Q: This site is mostly helical and mixes greasy side chains with charged ones, so a binder must cover hydrocarbon without stranding a charge. The target is the Serratia biofilm development protein YmgB/AriR, and the binder is a nanobody, both numbered sequentially.

Target: MRHSIRQTAKEISEYFNTSDAETRQHAPTLTALVSEMVQDGQPVSNKTLVARLVHKLELESDERQLHNYRLVLEHLLIKNADAAGQ

Starting nanobody: QVQLQESGGGLVQPGGSLRLSCAASGSISSFLYVGWYRQPPGKQREWVATILSNGEILYADSVKGRFAISRDNAKNTVYLQMNDLKPEDTAVYYCNAMSGTSSSWGQGTQVTVSS

Backbone model:
């Protein structure tokens, strides 16, 4: 299933509307990941983003992009403490 | 859904060491990650350390150089070696693992660092 440019932009915006300032510091990488997930028809959540990031780390060869993925992953792991606390 | 059981907590004096274990009901070689969190008394739960499926390890700044996470795939167990323990390390320690898009939490094990 293919999503329109407008639907993808809407889902990206909705993701960041519910995020905090620290999450927005990672906006370029998160925007790309969310866009990929929306195009793939996959649900977007911090858990599914973590899963995708782990796979990206296994496949990526560009050291700068690996560094960016690690920083985002650390951020999401930190946020995972809040979700468990609900 | 995988089941996790922590063990190894206890009472220890400052400067002491403990090793925590997180035993899993399934093969940990299939997990995307296994990690440790802790909840100090009266505070929110905080991230401590994580080992990823590719073997990469991430630590919170507050524990770098003192704590070491490791895994034993044959025993389906992840360990947290805690050295040079301080009173601020007092907390209930939880392990957390992700398999696919499902995650699980253990019940927690109490670590108390007091003189």
């Amino acid at each position: 299933m293919r999503h329109s440019i407008r639907q993808t932009a809407k889902e990206i915006s909705e993701y960041f509307n519910t995020s905090d300032a620290e999450t927005r510091q990672h906006a370029p990488t998160l925007t790309a990941l969310v866009s990929e997930m929306v195009q793939d028809g996959q649900p977007v959540s911090n858990k599914t983003l973590v899963a995708r990031l782990v796979h990206k780390l296994e496949l990526e060869s560009d050291e700068r992009q690996l560094h960016n993925y690690r920083l985002v992953l650390e951020h999401l792991l930190i946020k995972n403490a809040d979700a468990a606390g609900q | 859904q995988v089941q996790l059981q922590e063990s190894g907590g206890g009472l220890v004096q400052p400067g002491g060491s403990l090793r925590l274990s997180c035993a899993a009901s399934g093969s940990i070689s299939s997990f995307l990650y296994v990690g440790w969190y802790r909840q100090p008394p009266g505070k929110q739960r905080e991230w401590v350390a994580t080992i990823l499926s590719n073997g990469e390890i991430l630590y919170a700044d507050s524990v770098k150089g003192r704590f070491a996470i490791s895994r034993d795939n044959a025993k389906n167990t992840v360990y947290l070696q805690m050295n040079d323990l301080k009173p601020e390390d007092t907390a209930v320690y939880y392990c957390n693992a992700m398999s696919g898009t499902s995650s699980s939490w253990g019940q927690g094990t109490q670590v108390t660092v007091s003189s």

How do they meet?

A: The binder's Y33, W47 and T50 gather around target L77, its L52 and L58 cover L73, and its Y37 and N96 hydrogen-bond to N80. Every structure and outcome here comes from computation, with no experimental measurement.

Q: How does E56R, in CDR2, affect recognition of the target?

A: Predicted recognition suffers badly. Binder E56 forms a salt bridge with target R70, and the mutant has no reliable pose. Arginine probably turns that attraction into repulsion.

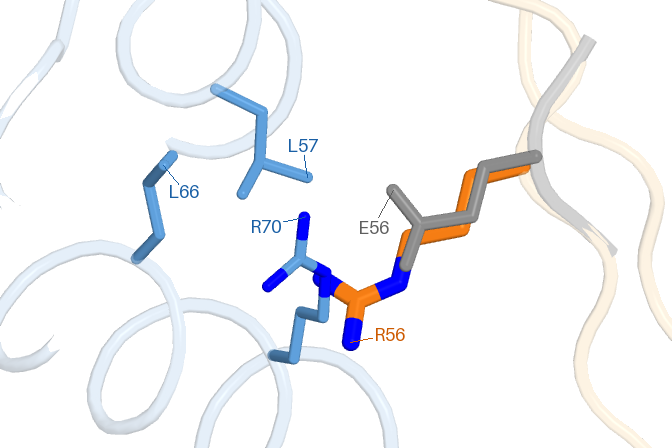
E56R is overlaid on the earlier pose near target L57 and R70, with the old side chain gray, the new orange and target residues blue. Throughout, dashed lines are the polar contacts of just the one model drawn; only those that persist from model to model count as bonds in the text.

Q: Is Y33T/T50G/L52Y/L58P a stronger or weaker binder than the working design?

A: Much weaker, by prediction, with no dependable placement. The original residues cover target V50, L73, E74 and L77. Shrinking side chains and putting proline in a strand could dismantle that surface, though no single mutation can be blamed.

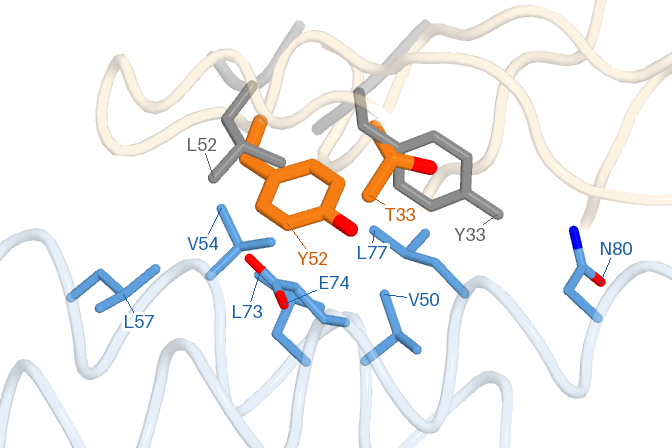
L52Y and Y33T are laid onto the earlier pose beside target V50, L73 and L77.

Q: Tell me whether L52I leaves binding better or worse.

A: Far better in the prediction, so it becomes the working design. Leucine rests on target L73, and isoleucine also reaches V54, while binder L58 loses E74. Branching nearer the backbone may suit this hydrophobic patch, although such small contact shifts hardly explain the size of the gain.

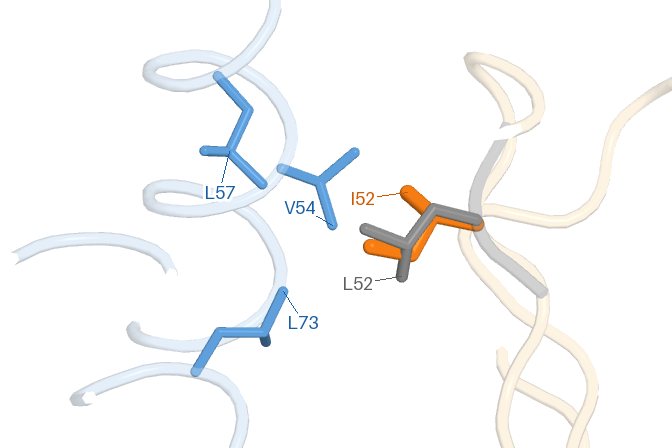
L52I is shown with target V54, L57 and L73.

Q: Would S53K/L58Y make the binder hold on more firmly?

A: No, the expected grip is about the same. Lysine, like serine, only grazes target V54 and E58. Tyrosine at 58 keeps L73 and adds R70, but binder Y33 loses L77, perhaps offsetting that.

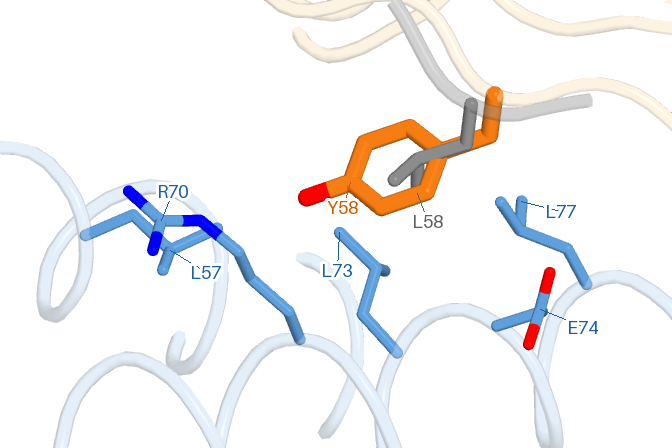
L58Y appears beside target R70, L73 and L77.

Q: What does N54T/Y59R/T101N/S103I do to recognition?

A: Modelled recognition is essentially unchanged. All start as marginal contacts. Binder T54 now leans on target E58, and R59 drifts off E74. In CDR3, N101 bonds through its backbone to K47, which I103 also lies against. Binder L32 gains V54 and L58 regains E74, but I52 leaves L73 and N96 loses its N80 bond, so gains and losses may cancel.

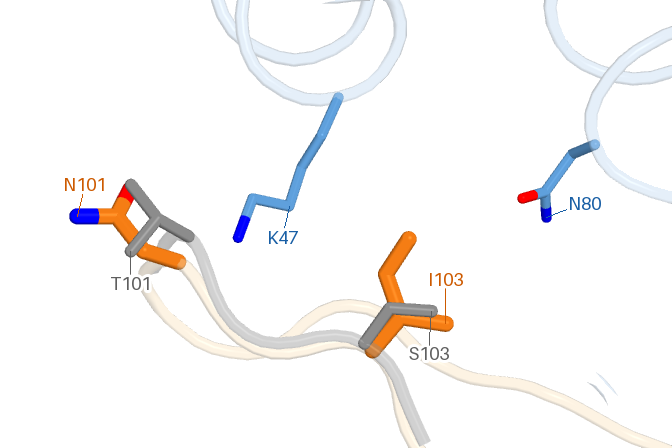
S103I and T101N are shown with target K47 and N80.

Q: Is Y33N/I52E/N54G/Y59W stronger or weaker?

A: It is predicted to be far weaker, and its position is uncertain. Binder N54 and Y59 are peripheral, whereas Y33 and I52 cover target V50, L77, V54 and L73. Polar replacements plausibly suit that hydrocarbon poorly.

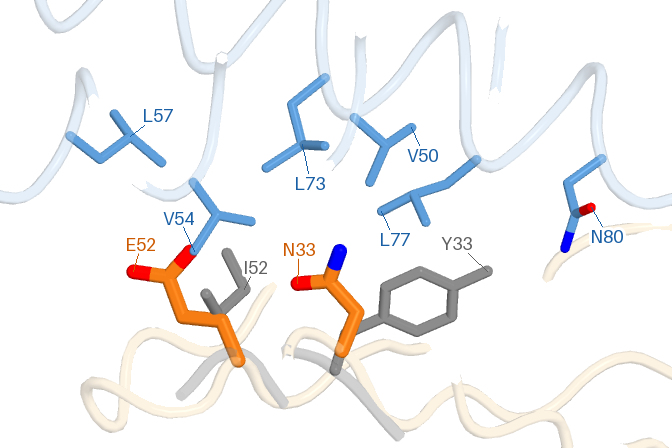
Y33N and I52E are superimposed on the earlier pose near target V50, V54, L73 and L77.

Q: Does S53K/E56F/L58I/N96L leave binding better or worse?

A: Far worse, as computed, without a trustworthy pose. Besides changing a light contact at 53 and the packing on target L73, it removes the groups that pair with R70 and N80. Greasy side chains cannot supply those bonds, a likely cost.

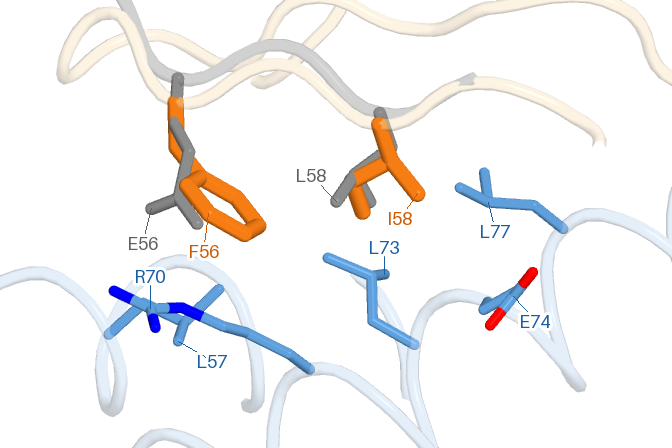
L58I and E56F are shown near target R70, L73 and E74.

Q: With L58Y alone, would the binder hold more firmly?

A: No, about as firmly as before, the prediction says. The ring again spans target R70 and L73, and binder Y33 again loses L77, while W105 picks up Q86. The larger residue appears to be tolerated, and the working design keeps leucine.

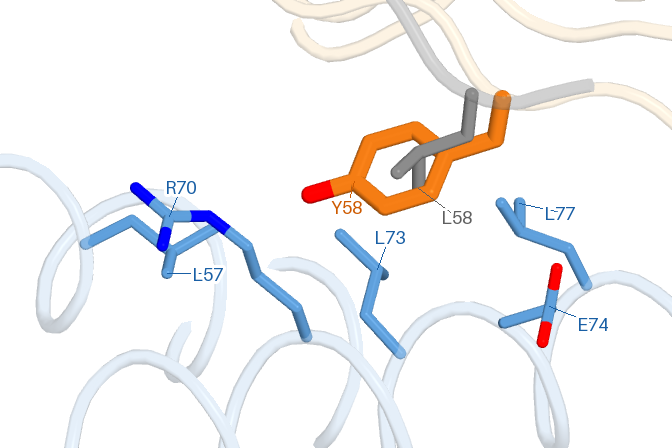
L58Y is drawn among target R70, L73, E74 and L77.

Q: How does Y59R/T101S affect recognition?

A: Predicted recognition improves, and both mutations enter the working design. Before and after, binder position 59 merely brushes target E74, and 101 brushes K47. The contacts do not explain the gain.

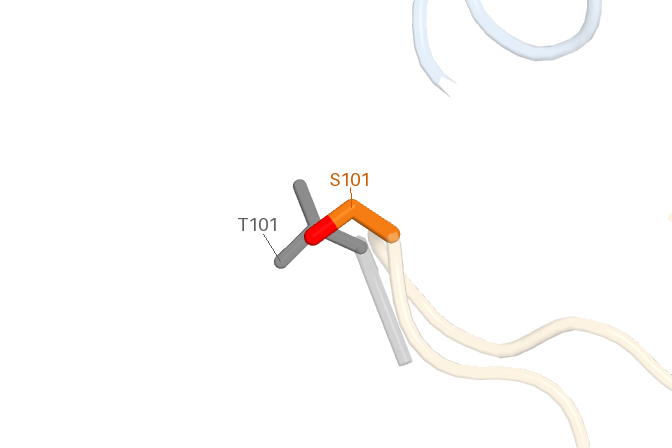
T101S is shown with no target residue close enough to draw.

Q: Is the G100E mutant stronger or weaker?

A: Neither, it is modelled about on par and is not kept. Glycine in this CDR3 position has no steady contact, while glutamate hydrogen-bonds to target H55. Binder L32 gains V54, M98 gains V50, and Y33 bonds to N80. The new glutamate bond may do little more than replace bonds to water.

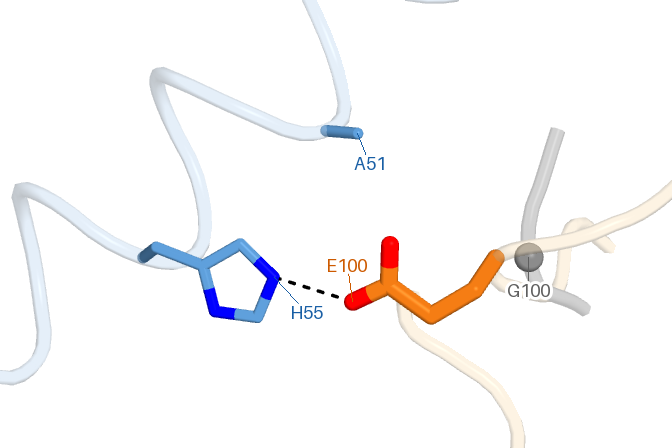
G100E is shown with target A51 and H55.

Q: Tell me whether E56D/L58E/S101F/S103R binds better or worse.

A: Predicted binding is far worse, with no credible arrangement. Aspartate may be too short for target R70, and E58 on the binder puts an acid where leucine meets L73 and E74. Binder R103 also brings like charge toward K47, which both original serines skim. These possible causes cannot be separated.

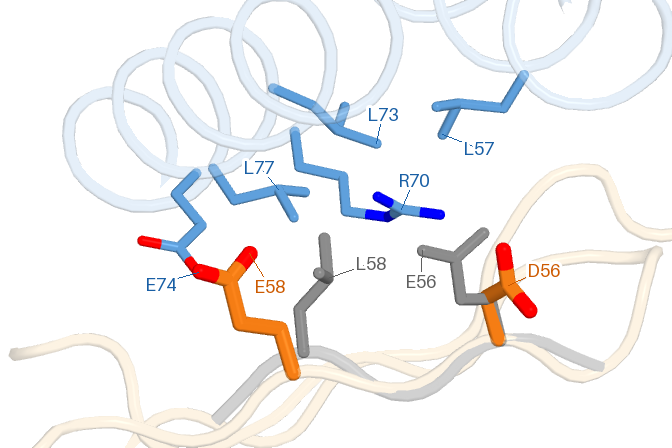
L58E and E56D are placed on the earlier pose by target R70, L73 and E74.

Q: Would N54H/E56Y give a firmer hold?

A: No, a looser one is expected. Histidine settles against target E58, which asparagine only grazes, and tyrosine lies on L57 instead of pairing with R70. The added packing seemingly cannot replace the salt bridge.

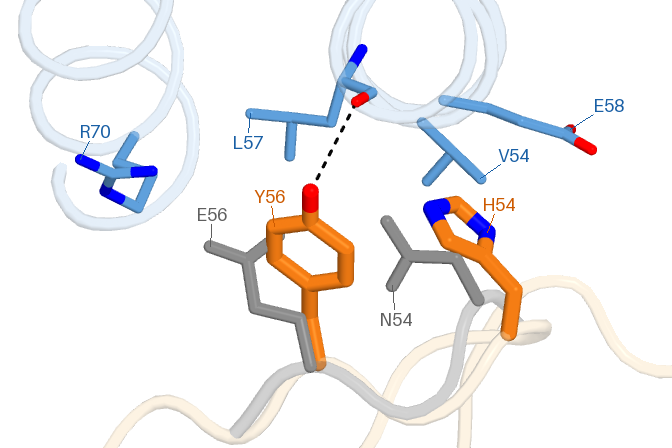
E56Y and N54H appear with target L57, E58 and R70.

Q: What is the effect of T50V/L58F on recognition?

A: Computed recognition looks much the same. Valine, similar in shape to threonine, still meets target L77. Phenylalanine keeps L73 and trades E74 for R70. Binder Y33 gains a bond to N80 while Y37 loses packing on L77. Both positions seem to accept these nonpolar substitutes.

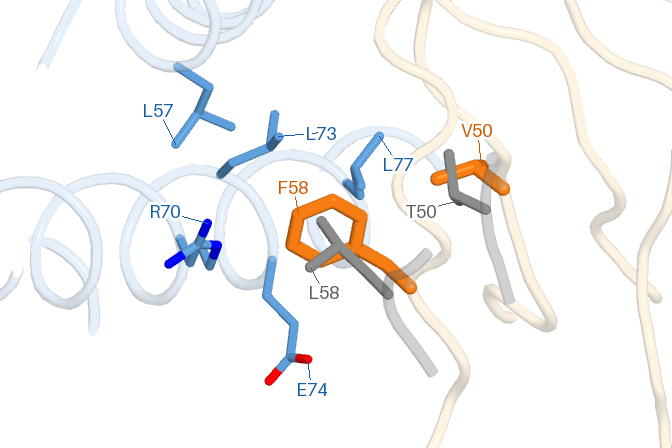
L58F and T50V are shown beside target R70, L73 and L77.

Q: Is L32I/Y33H/T50V/E56Y stronger or weaker?

A: Much weaker in the prediction, with no settled pose. In CDR1, L32 normally touches target A51, and Y33 covers V50 and L77. Since T50V is tolerated in another mutant, suspicion falls on the CDR1 changes and the missing R70 salt bridge.

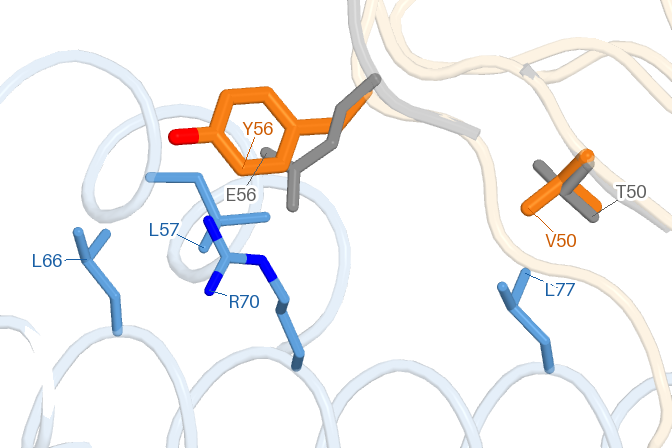
E56Y and T50V are overlaid on the earlier pose near target L57, R70 and L77.

Q: Does V34M/I52L/E56L/G100T leave binding better or worse?

A: Worse, as modelled. Binder position 34 stays out of contact, T100 skims target K47, and L56 exchanges the R70 salt bridge for packing on L57. Binder Y33 gains a bond to N80, and N54 gains contact with E58. Here L52 touches V54 and L73 while the working design's I52 touches only L73, so reaching V54 cannot be the whole explanation for isoleucine's earlier advantage. Losing the bridge or that isoleucine could account for the drop.

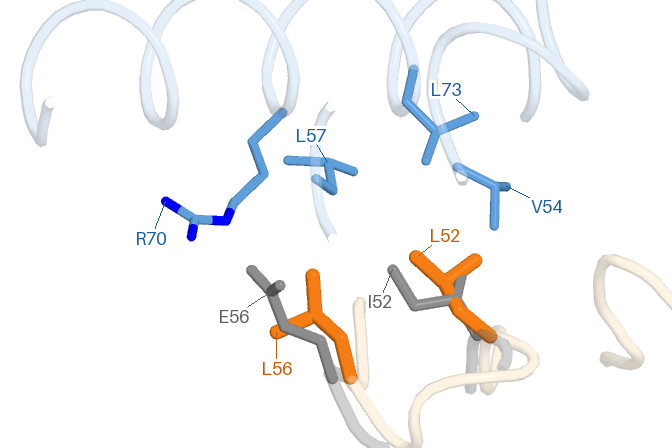
I52L and E56L are drawn with target V54, L57, R70 and L73.

Q: Would S53K/L58Y/R59Y/G100E hold the target more firmly?

A: Yes, it is predicted to, and it becomes the working design. K53 gives up serine's hydrogen bond to target E58, Y58 keeps L73 and swaps E74 for R70, the restored Y59 still just brushes E74, and E100 bonds to H55. Binder L32 gains V54 and M98 gains V50, while Y37 loses packing on L77. S53K/L58Y and G100E are each neutral in earlier mutants, so the credit belongs to the combination.

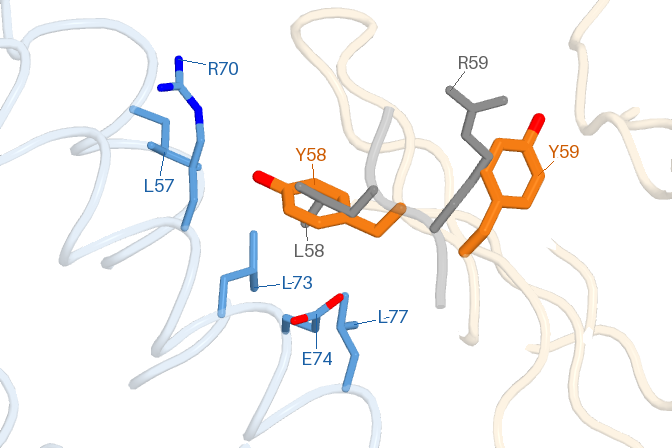
L58Y and R59Y are shown near target R70, L73 and E74.

Q: Which design is best overall?

A: That last one, which carries L52I/S53K/L58Y/G100E/T101S. It has a confidently modelled interface and is predicted to bind far better than the start.

Final nanobody: QVQLQESGGGLVQPGGSLRLSCAASGSISSFLYVGWYRQPPGKQREWVATIIKNGEIYYADSVKGRFAISRDNAKNTVYLQMNDLKPEDTAVYYCNAMSESSSSWGQGTQVTVSS

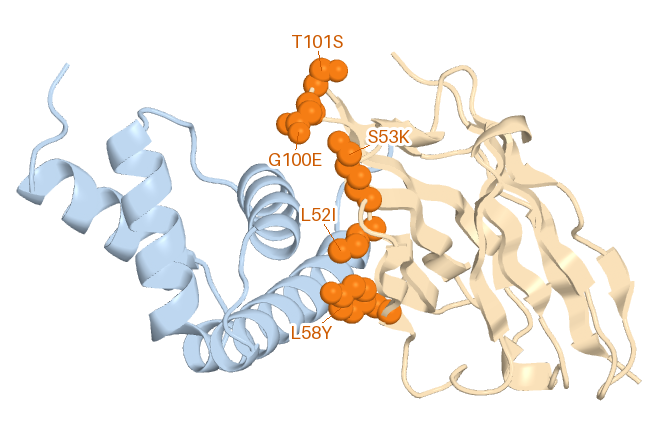
The whole final complex shows the target in pale blue and the binder in pale orange, with side chains that differ from the start as orange spheres.

Q: What does this target want from a binder?

A: The predictions favor hydrophobic cover for target V50, V54, L73 and L77, supplied by binder Y33, W47 and especially isoleucine at 52. Position 50 accepts threonine or valine, and 58 accepts leucine or an aromatic ring. They also favor glutamate at 56 facing target R70, since every mutant replacing it fares worse, though only the charge reversal is examined alone.

Binder Y37 and N96 provide hydrogen bonds to target N80, and CDR3 meets K47 and H55, but extra contacts at the edges guarantee nothing. The predictions argue against a positive charge facing R70 and, less directly, against shrinking Y33 or putting acids on the hydrophobic patch.